User: The target is a putative oligoketide cyclase/lipid transport protein from Endopterygota.

Target sequence: MGFPKRSYSGKQLVGYSREQMFDVVSDVESYEKFVPWCKRSIVTSRREGYMEADLIIGFPPITERYTSVVSFVRPNVVKAESVTGILFKYLVTYWRFHPGLEHIQQSCVVDFSVDFEFKSVFHSQLAHTFLTKVVSKMEEAFLQEARRRYGSASMNALPLRMSEDK

Starting nanobody, numbered sequentially: EVQLVESGGGLVQPGGSLRLSCTTSTSLLSLIVLGWYRQAPGKQRELVASILPNGRIYYADSMKGRFTISRDNARNTVFLEMNNLTTEDTAVYYCNAQKLGDNGGLQKYWGQGTQVTVSS

Folding the sequences together gives this model.
Amino acid sequence: MGFPKRSYSGKQLVGYSREQMFDVVSDVESYEKFVPWCKRSIVTSRREGYMEADLIIGFPPITERYTSVVSFVRPNVVKAESVTGILFKYLVTYWRFHPGLEHIQQSCVVDFSVDFEFKSVFHSQLAHTFLTKVVSKMEEAFLQEARRRYGSASMNALPLRMSEDK
Amino acid sequence: EVQLVESGGGLVQPGGSLRLSCTTSTSLLSLIVLGWYRQAPGKQRELVASILPNGRIYYADSMKGRFTISRDNARNTVFLEMNNLTTEDTAVYYCNAQKLGDNGGLQKYWGQGTQVTVSS
């Protein structure tokens, strides 16, 4: 039996600017178009530094529906917190963007973390599936979209630190 | 905290060569970027060469072909070999390292610099 609470964090140096990566990550309305596990994304409220969205995500054999409350400060941070989920007690994602290499203007450090817990102990085995099929692939999905929007990266992405709570 | 100590500077005639060394207080494997910068009198500090993540090397255009950056991980030392020096290369040369900071961004460290003077 695993822990009901799980976390993941990773840091990468990427070949896109903070602004470019922020704009991809904060574009929640478009997630259904480029995030493989996102089946539907509808922004229901938007204010400066804040939005709410209704999301449907799929990671076989499970589909989860929830409202995401997103707060952000361009180009530095995007925080998303789930509310009203069926399976998750909570799901919190943090994206932070830091300056990259000074001689490569199109670069930044992307600091990504996820904390989550399922409501039921019977669902503890879903943590592994969520980690392997969704969480571990989040950074790649957003980098692929950055490539589509902005063209080739100025450098290959470099993992700097990755960790996963047991 | 990373401490950097440069050595190898001095006076050299035009056309000559020098090898600069930079010893670090921590393993080079724990550092993300290693590099050399220089600052000539009255000018801004400029990049000379760097070793990027994955070991890729970058040289500023004016140094290409004349300067070589390298590292010795066992001795925690970064080198800059400078050949065919001209008076335009006169400057204080600084070692630079970058490491993941506690706040998640890159934190830069600088040495005190070593003077290179090219004159006849």
């Amino acid at each position: 039996m695993g822990f009901p609470k799980r976390s993941y964090s990773g840091k990468q140096l990427v070949g896109y600017s903070r602004e470019q990566m922020f704009d991809v990550v904060s574009d929640v309305e478009s997630y259904e178009k480029f995030v493989p596990w996102c089946k539907r994304s509808i922004v229901t409220s938007r204010r400066e530094g804040y939005m709410e969205a209704d999301l449907i995500i799929g990671f076989p054999p499970i589909t989860e529906r929830y409202t995401s409350v997103v707060s952000f400060v361009r180009p530095n941070v995007v925080k998303a917190e789930s509310v009203t989920g069926i399976l998750f007690k909570y799901l919190v994602t943090y994206w932070r963007f830091h300056p990259g290499l000074e001689h490569i203007q199109q670069s930044c450090v992307v600091d990504f973390s996820v904390d989550f817990e399922f409501k039921s102990v019977f669902h503890s085995q879903l943590a592994h599936t969520f980690l392997t099929k969704v969480v571990s692939k989040m950074e790649e999905a957003f980098l692929q979209e950055a490539r589509r929007r902005y063209g080739s990266a100025s450098m290959n992405a470099l993992p700097l630190r990755m960790s996963e709570d047991k | 905290e990373v401490q950097l100590v440069e050595s190898g500077g001095g006076l050299v005639q035009p056309g000559g060569s020098l090898r600069l060394s930079c010893t670090t207080s921590t393993s080079l494997l724990s550092l993300i970027v290693l590099g050399w910068y220089r600052q000539a009198p009255g000018k801004q500090r400029e990049l000379v060469a760097s070793i990027l993540p994955n070991g890729r090397i970058y040289y500023a255009d004016s140094m290409k072909g004349r300067f070589t950056i390298s590292r010795d991980n066992a001795r925690n030392t970064v080198f800059l070999e400078m050949n065919n020096l001209t008076t335009e290369d006169t400057a204080v040369y600084y070692c630079n390292a970058q490491k993941l900071g506690d706040n998640g961004g890159l934190q830069k460290y600088w040495g005190q610099g070593t003077q290179v003077t090219v004159s006849s």

All structures and outcomes here come from computation rather than experiment.

What happens with the binder mutations Leu52 to Phe in CDR2 and Gly104 to Ala in CDR3?

Advisor: This candidate comes out far behind the starting design in the prediction. Originally, Leu52 grazes the target's Leu101, and Gly104 its Lys11, His98 and Val109. The mutant cannot be placed reliably, so contacts offer no explanation.

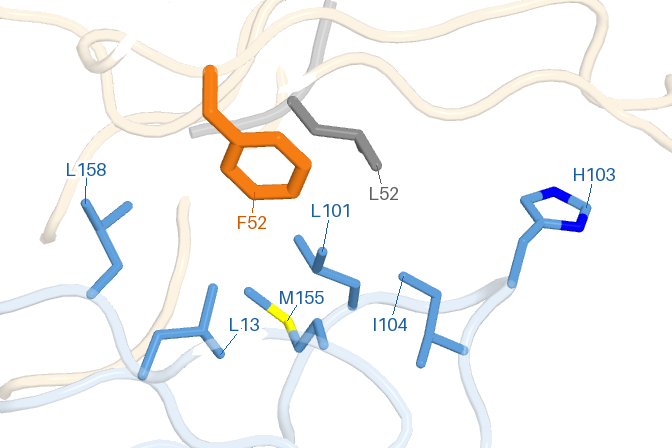
Leu52 to Phe is shown near target Leu101, Met155 and Leu158, with the old side chain gray, the new one orange and target residues blue. Each close-up shows one of several predicted models, with close polar atoms joined by dashes; the text goes by what most predictions agree on, which may be fewer bonds.

User: And Leu52 to Phe alone?

Advisor: Predicted affinity falls. The ring lies against target Leu101, Met155 and Leu158, while target His103 trades the binder's Leu47 for Tyr37. The hydrophobic patch suits Phe chemically, but the extra bulk may shift the binder unfavorably.

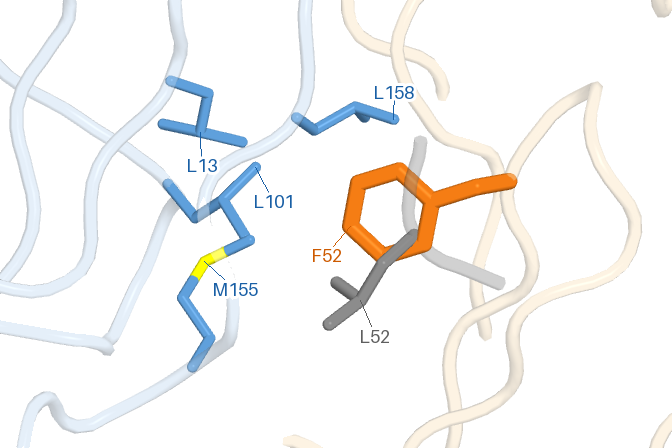
Leu52 to Phe is shown near target Leu13, Leu101, Met155 and Leu158, with the old binder laid onto the new pose.

User: What about Asn103 to Ser in CDR3?

Advisor: The prediction is essentially unchanged. Both small polar side chains only brush the target's His98, so the starting design stays.

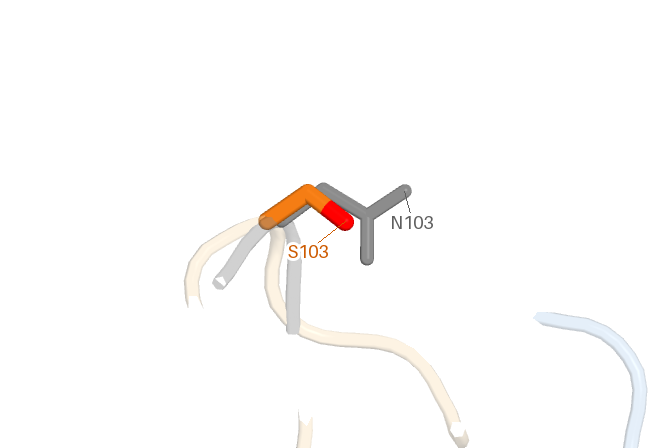
Asn103 to Ser is shown, with no target residue close enough to draw.

User: What does Arg56 to Gln in CDR2 do?

Advisor: It is expected to enhance affinity, giving a new best design so far. Arg has no consistent target contact, whereas Gln rests against target Asn156 and hydrogen-bonds to its backbone. The shorter, neutral amide seems better matched to this loop. The binder's Val33 also gains contact with target Leu101.

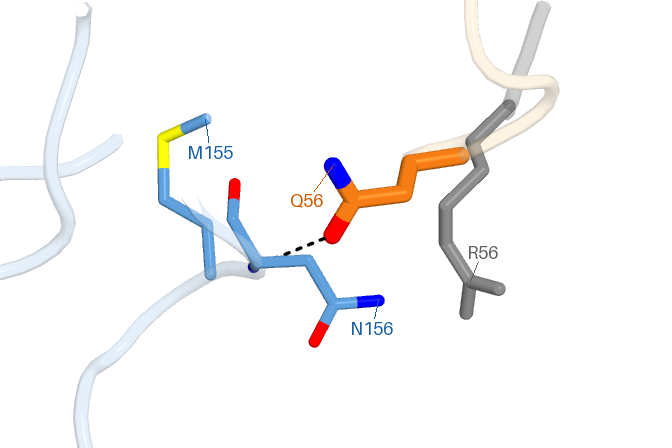
Arg56 to Gln is shown beside target Met155 and Asn156.

User: Keeping Gln56, what about Ile32 to Val in CDR1 with Tyr58 to Phe in CDR2?

Advisor: The pair is predicted to stabilize the complex, and both mutations carry forward. Val32 keeps Ile's contact with target Leu160. Tyr58 lies against target His103 and Ile104, while Phe retains only Ile104. Dropping the hydroxyl may suit that nonpolar neighbor, but neither mutation can be credited separately.

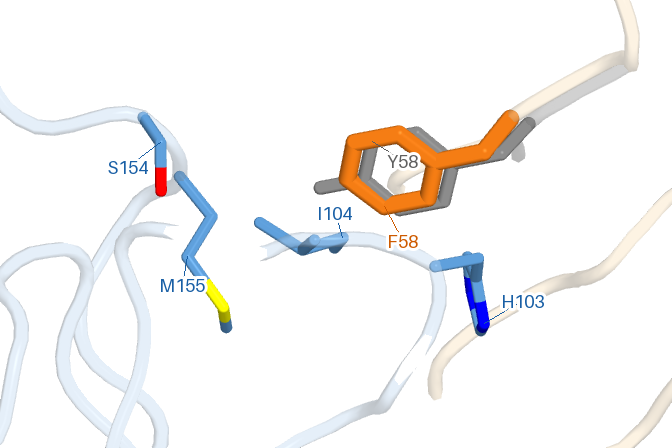
Tyr58 to Phe is shown with target His103, Ile104, Ser154 and Met155.

User: How does Gly104 to Leu in CDR3 fare?

Advisor: It comes out level in the prediction and is not kept. Gly skims target Lys11, His98 and Val109; Leu presses against Lys11, His98 and Asp111. There is evidently room for a side chain, but covering these polar residues with a hydrophobic one may offer little.

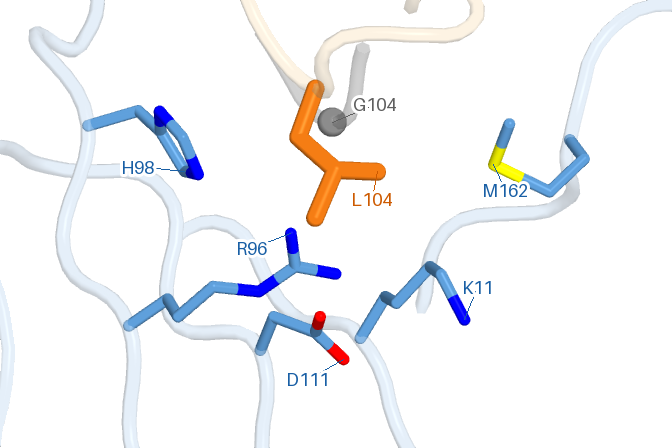
Gly104 to Leu is shown among target Lys11, His98 and Asp111.

User: And Asp102 to Pro with Asn103 to Ser, both in CDR3?

Advisor: Predicted affinity holds steady, so the best design so far stands. Asp102 has no lasting contact, Pro just reaches target Met162, and position 103 still brushes target His98. A new salt bridge between binder Lys99 and target Asp165 brings no net benefit.

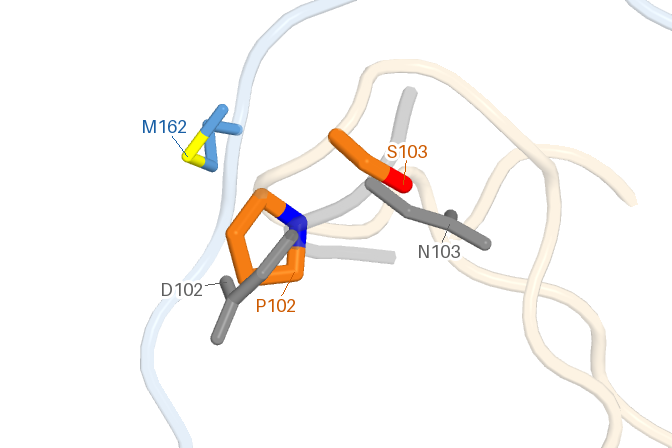
Asp102 to Pro and Asn103 to Ser are shown with target Met162.

User: What about Leu52 to Ile in CDR2 with Leu106 to Phe in CDR3?

Advisor: This candidate is expected to be a weaker binder. Leu52 lightly contacts target Leu13, Leu101, Met155 and Leu158, but Ile reaches only Leu101 and Met155. Phe106 adds target Leu101 to the existing Gly100 and Val109 contacts, while binder Gln56 loses its packing against target Asn156. Either change of shape could be unsettling CDR2.

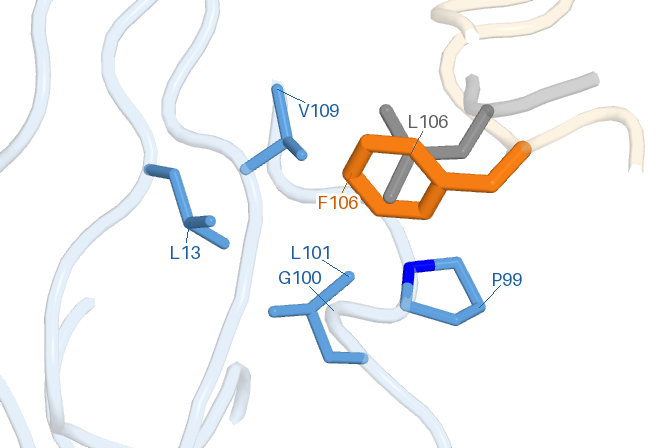
Leu106 to Phe is shown near target Gly100, Leu101 and Val109.

User: How about Phe58 to Val in CDR2 and Gly105 to Ala in CDR3?

Advisor: Together they are expected to reduce affinity. Val58 meets target His103 instead of Ile104, while position 105 grazes target His98 either way. Losing the ring's reach is a plausible cost, and a new backbone hydrogen bond from binder Asn103 to target His98 does not compensate.

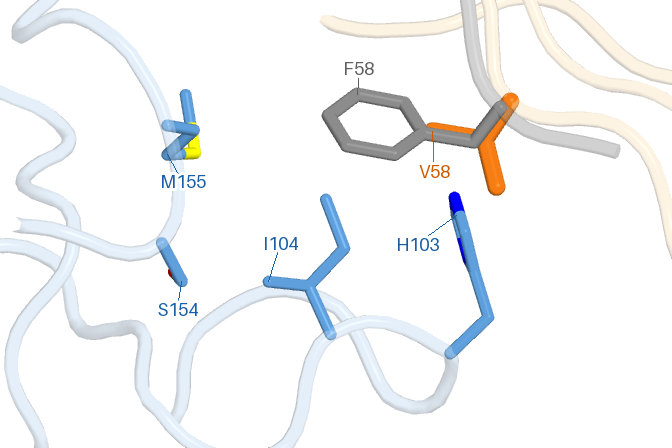
Phe58 to Val is shown near target His103 and Ile104.

User: What follows from Asn54 to Lys in CDR2 and Lys108 to Tyr in CDR3?

Advisor: Predicted affinity falls sharply. Position 54 stays against target Leu158. Tyr108 touches target Glu102 but, being uncharged, cannot replace Lys108's salt bridge to it. That loss is a likely contributor, although binder Gln56 also stops packing against target Asn156.

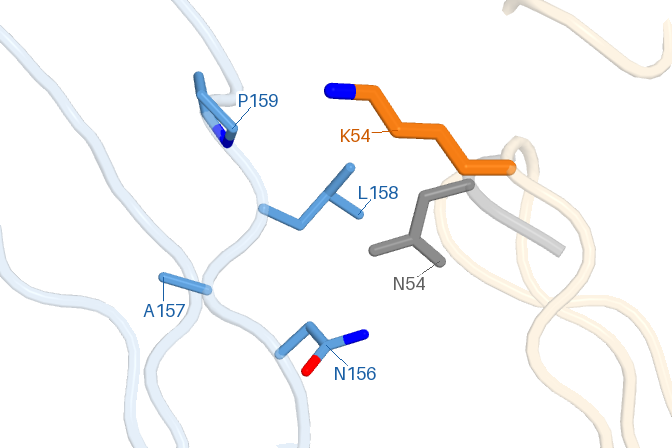
Asn54 to Lys is shown beside target Asn156, Ala157, Leu158 and Pro159.

User: And Leu52 to Glu in CDR2 with Gly101 to Lys in CDR3?

Advisor: They are predicted to destabilize the complex greatly. Glu52 leans on target Leu158 but gives up Leu's other light contacts, and binder Pro53 loses Leu158. Binder position 101 makes no consistent contact before or after. Placing a charge in a hydrophobic patch probably outweighs the new polar contacts, including a salt bridge from binder Asp102 to target Arg161.

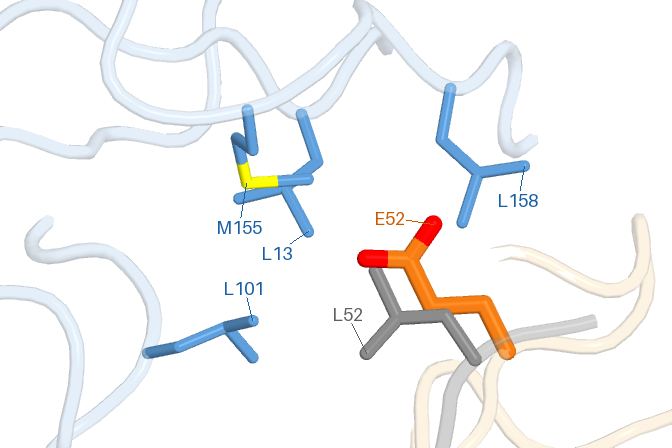
Leu52 to Glu is shown among target Leu13, Leu101, Met155 and Leu158.

User: What about Phe58 to Leu in CDR2 with Gly104 to Arg in CDR3?

Advisor: The prediction puts this candidate far behind. Leu58 only skims target Leu101 and Ile104, where Phe sat firmly against Ile104. Arg104 keeps just a faint contact with target His98, and its charge may be unwelcome near target Lys11. The binder seems to shift: Tyr37 and Trp110 meet target Glu102, while the hydrogen bonds from Ser50 to target His103 and Gln56 to target Asn156 disappear.

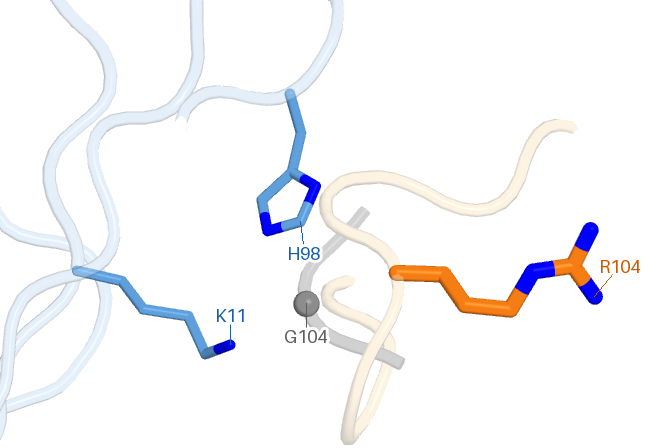
Gly104 to Arg is shown with target Lys11 and His98.

User: How do Phe58 to Ile in CDR2 and Leu100 to Tyr in CDR3 fare?

Advisor: A much weaker binder is expected. Beforehand, Phe58 contacts target Ile104, and Leu100 nestles against target Lys11, Leu160 and Arg161. The mutant has no trustworthy modelled arrangement, so crowding by Tyr or loss of the Phe ring are only guesses.

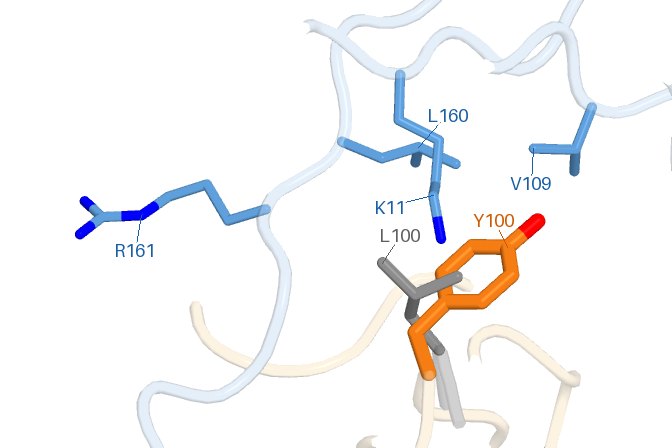
Leu100 to Tyr is shown with target Lys11, Val109, Leu160 and Arg161.

User: What does Asn103 to Ser do alone, now that the binder carries Val32, Gln56 and Phe58?

Advisor: Again, predicted affinity hardly moves. Either residue makes only glancing contact with target His98, and Asn stays.

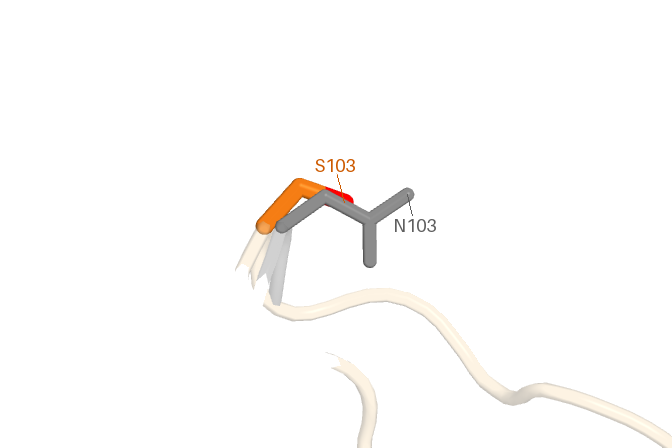
Asn103 to Ser is shown, with no target residue within drawing range.

User: What about Val33 to Ser in CDR1 with Gln98 to Tyr in CDR3?

Advisor: This candidate comes out ahead in the prediction and becomes the best design so far. Ser33 retains Val's contact with target Leu101, and Tyr98 sits against that same leucine, which Gln only grazed. The ring probably covers it better, perhaps with the smaller Ser making room, though their contributions cannot be separated.

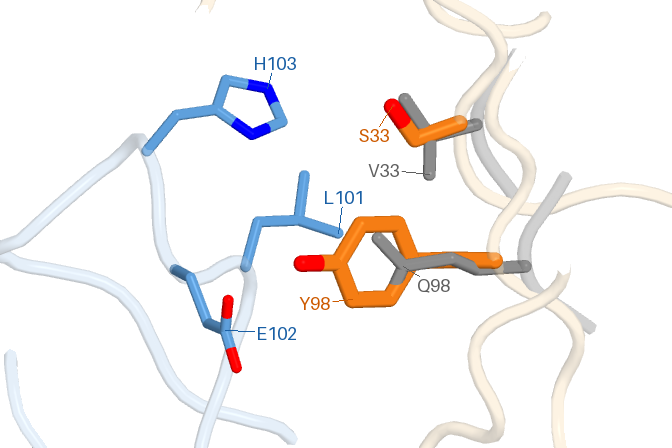
Val33 to Ser and Gln98 to Tyr are shown near target Leu101, Glu102 and His103.

User: And Ile57 to Thr in CDR2?

Advisor: It makes no appreciable difference to the prediction and is not kept. Neither side chain consistently touches the target.

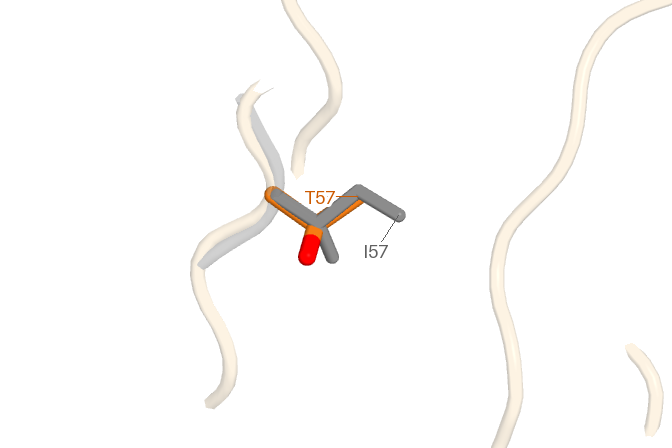
Ile57 to Thr is shown, with no target residue near enough to draw.

User: Which design is best overall, and what does this target want from a binder?

Advisor: The best combines Ile32 to Val, Val33 to Ser, Arg56 to Gln, Tyr58 to Phe and Gln98 to Tyr. It comes out far ahead of the start in the prediction, with a confidently modelled interface.

Final sequence: EVQLVESGGGLVQPGGSLRLSCTTSTSLLSLVSLGWYRQAPGKQRELVASILPNGQIFYADSMKGRFTISRDNARNTVFLEMNNLTTEDTAVYYCNAYKLGDNGGLQKYWGQGTQVTVSS

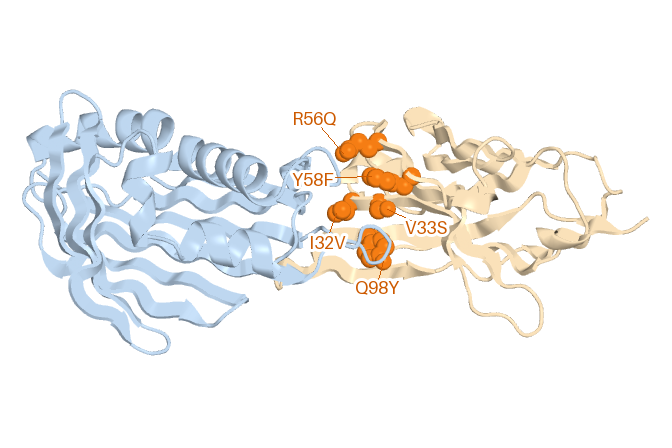
The final complex is shown with the target pale blue, the binder pale orange and side chains that differ from the start as orange spheres.

The predictions favor close coverage of the target's exposed hydrophobic residues. Target Leu101 is surrounded by the binder's small Ser33, aromatic Tyr98 and aliphatic Leu52 and Leu106. Binder Phe58 covers target Ile104, Pro53 and Asn54 meet target Leu158, and Val32 and Leu100 meet target Leu160.

The favored polar partners are a neutral amide at binder position 56 for the target's Asn156 backbone, a positive Lys108 for target Glu102, and Ser50 hydrogen-bonding to target His103, which binder Leu47 also touches. Binder positions 57 and 103 tolerate the small polar replacements tried.

The predictions argue against Phe at binder position 52. Less certainly, because these mutations come in pairs, they also disfavor Ile or Glu there, aliphatic replacements for Phe58, Tyr at 100, Arg at 104 and loss of the charge at 108. Extra contacts alone do not ensure higher predicted affinity, especially when existing ones are lost.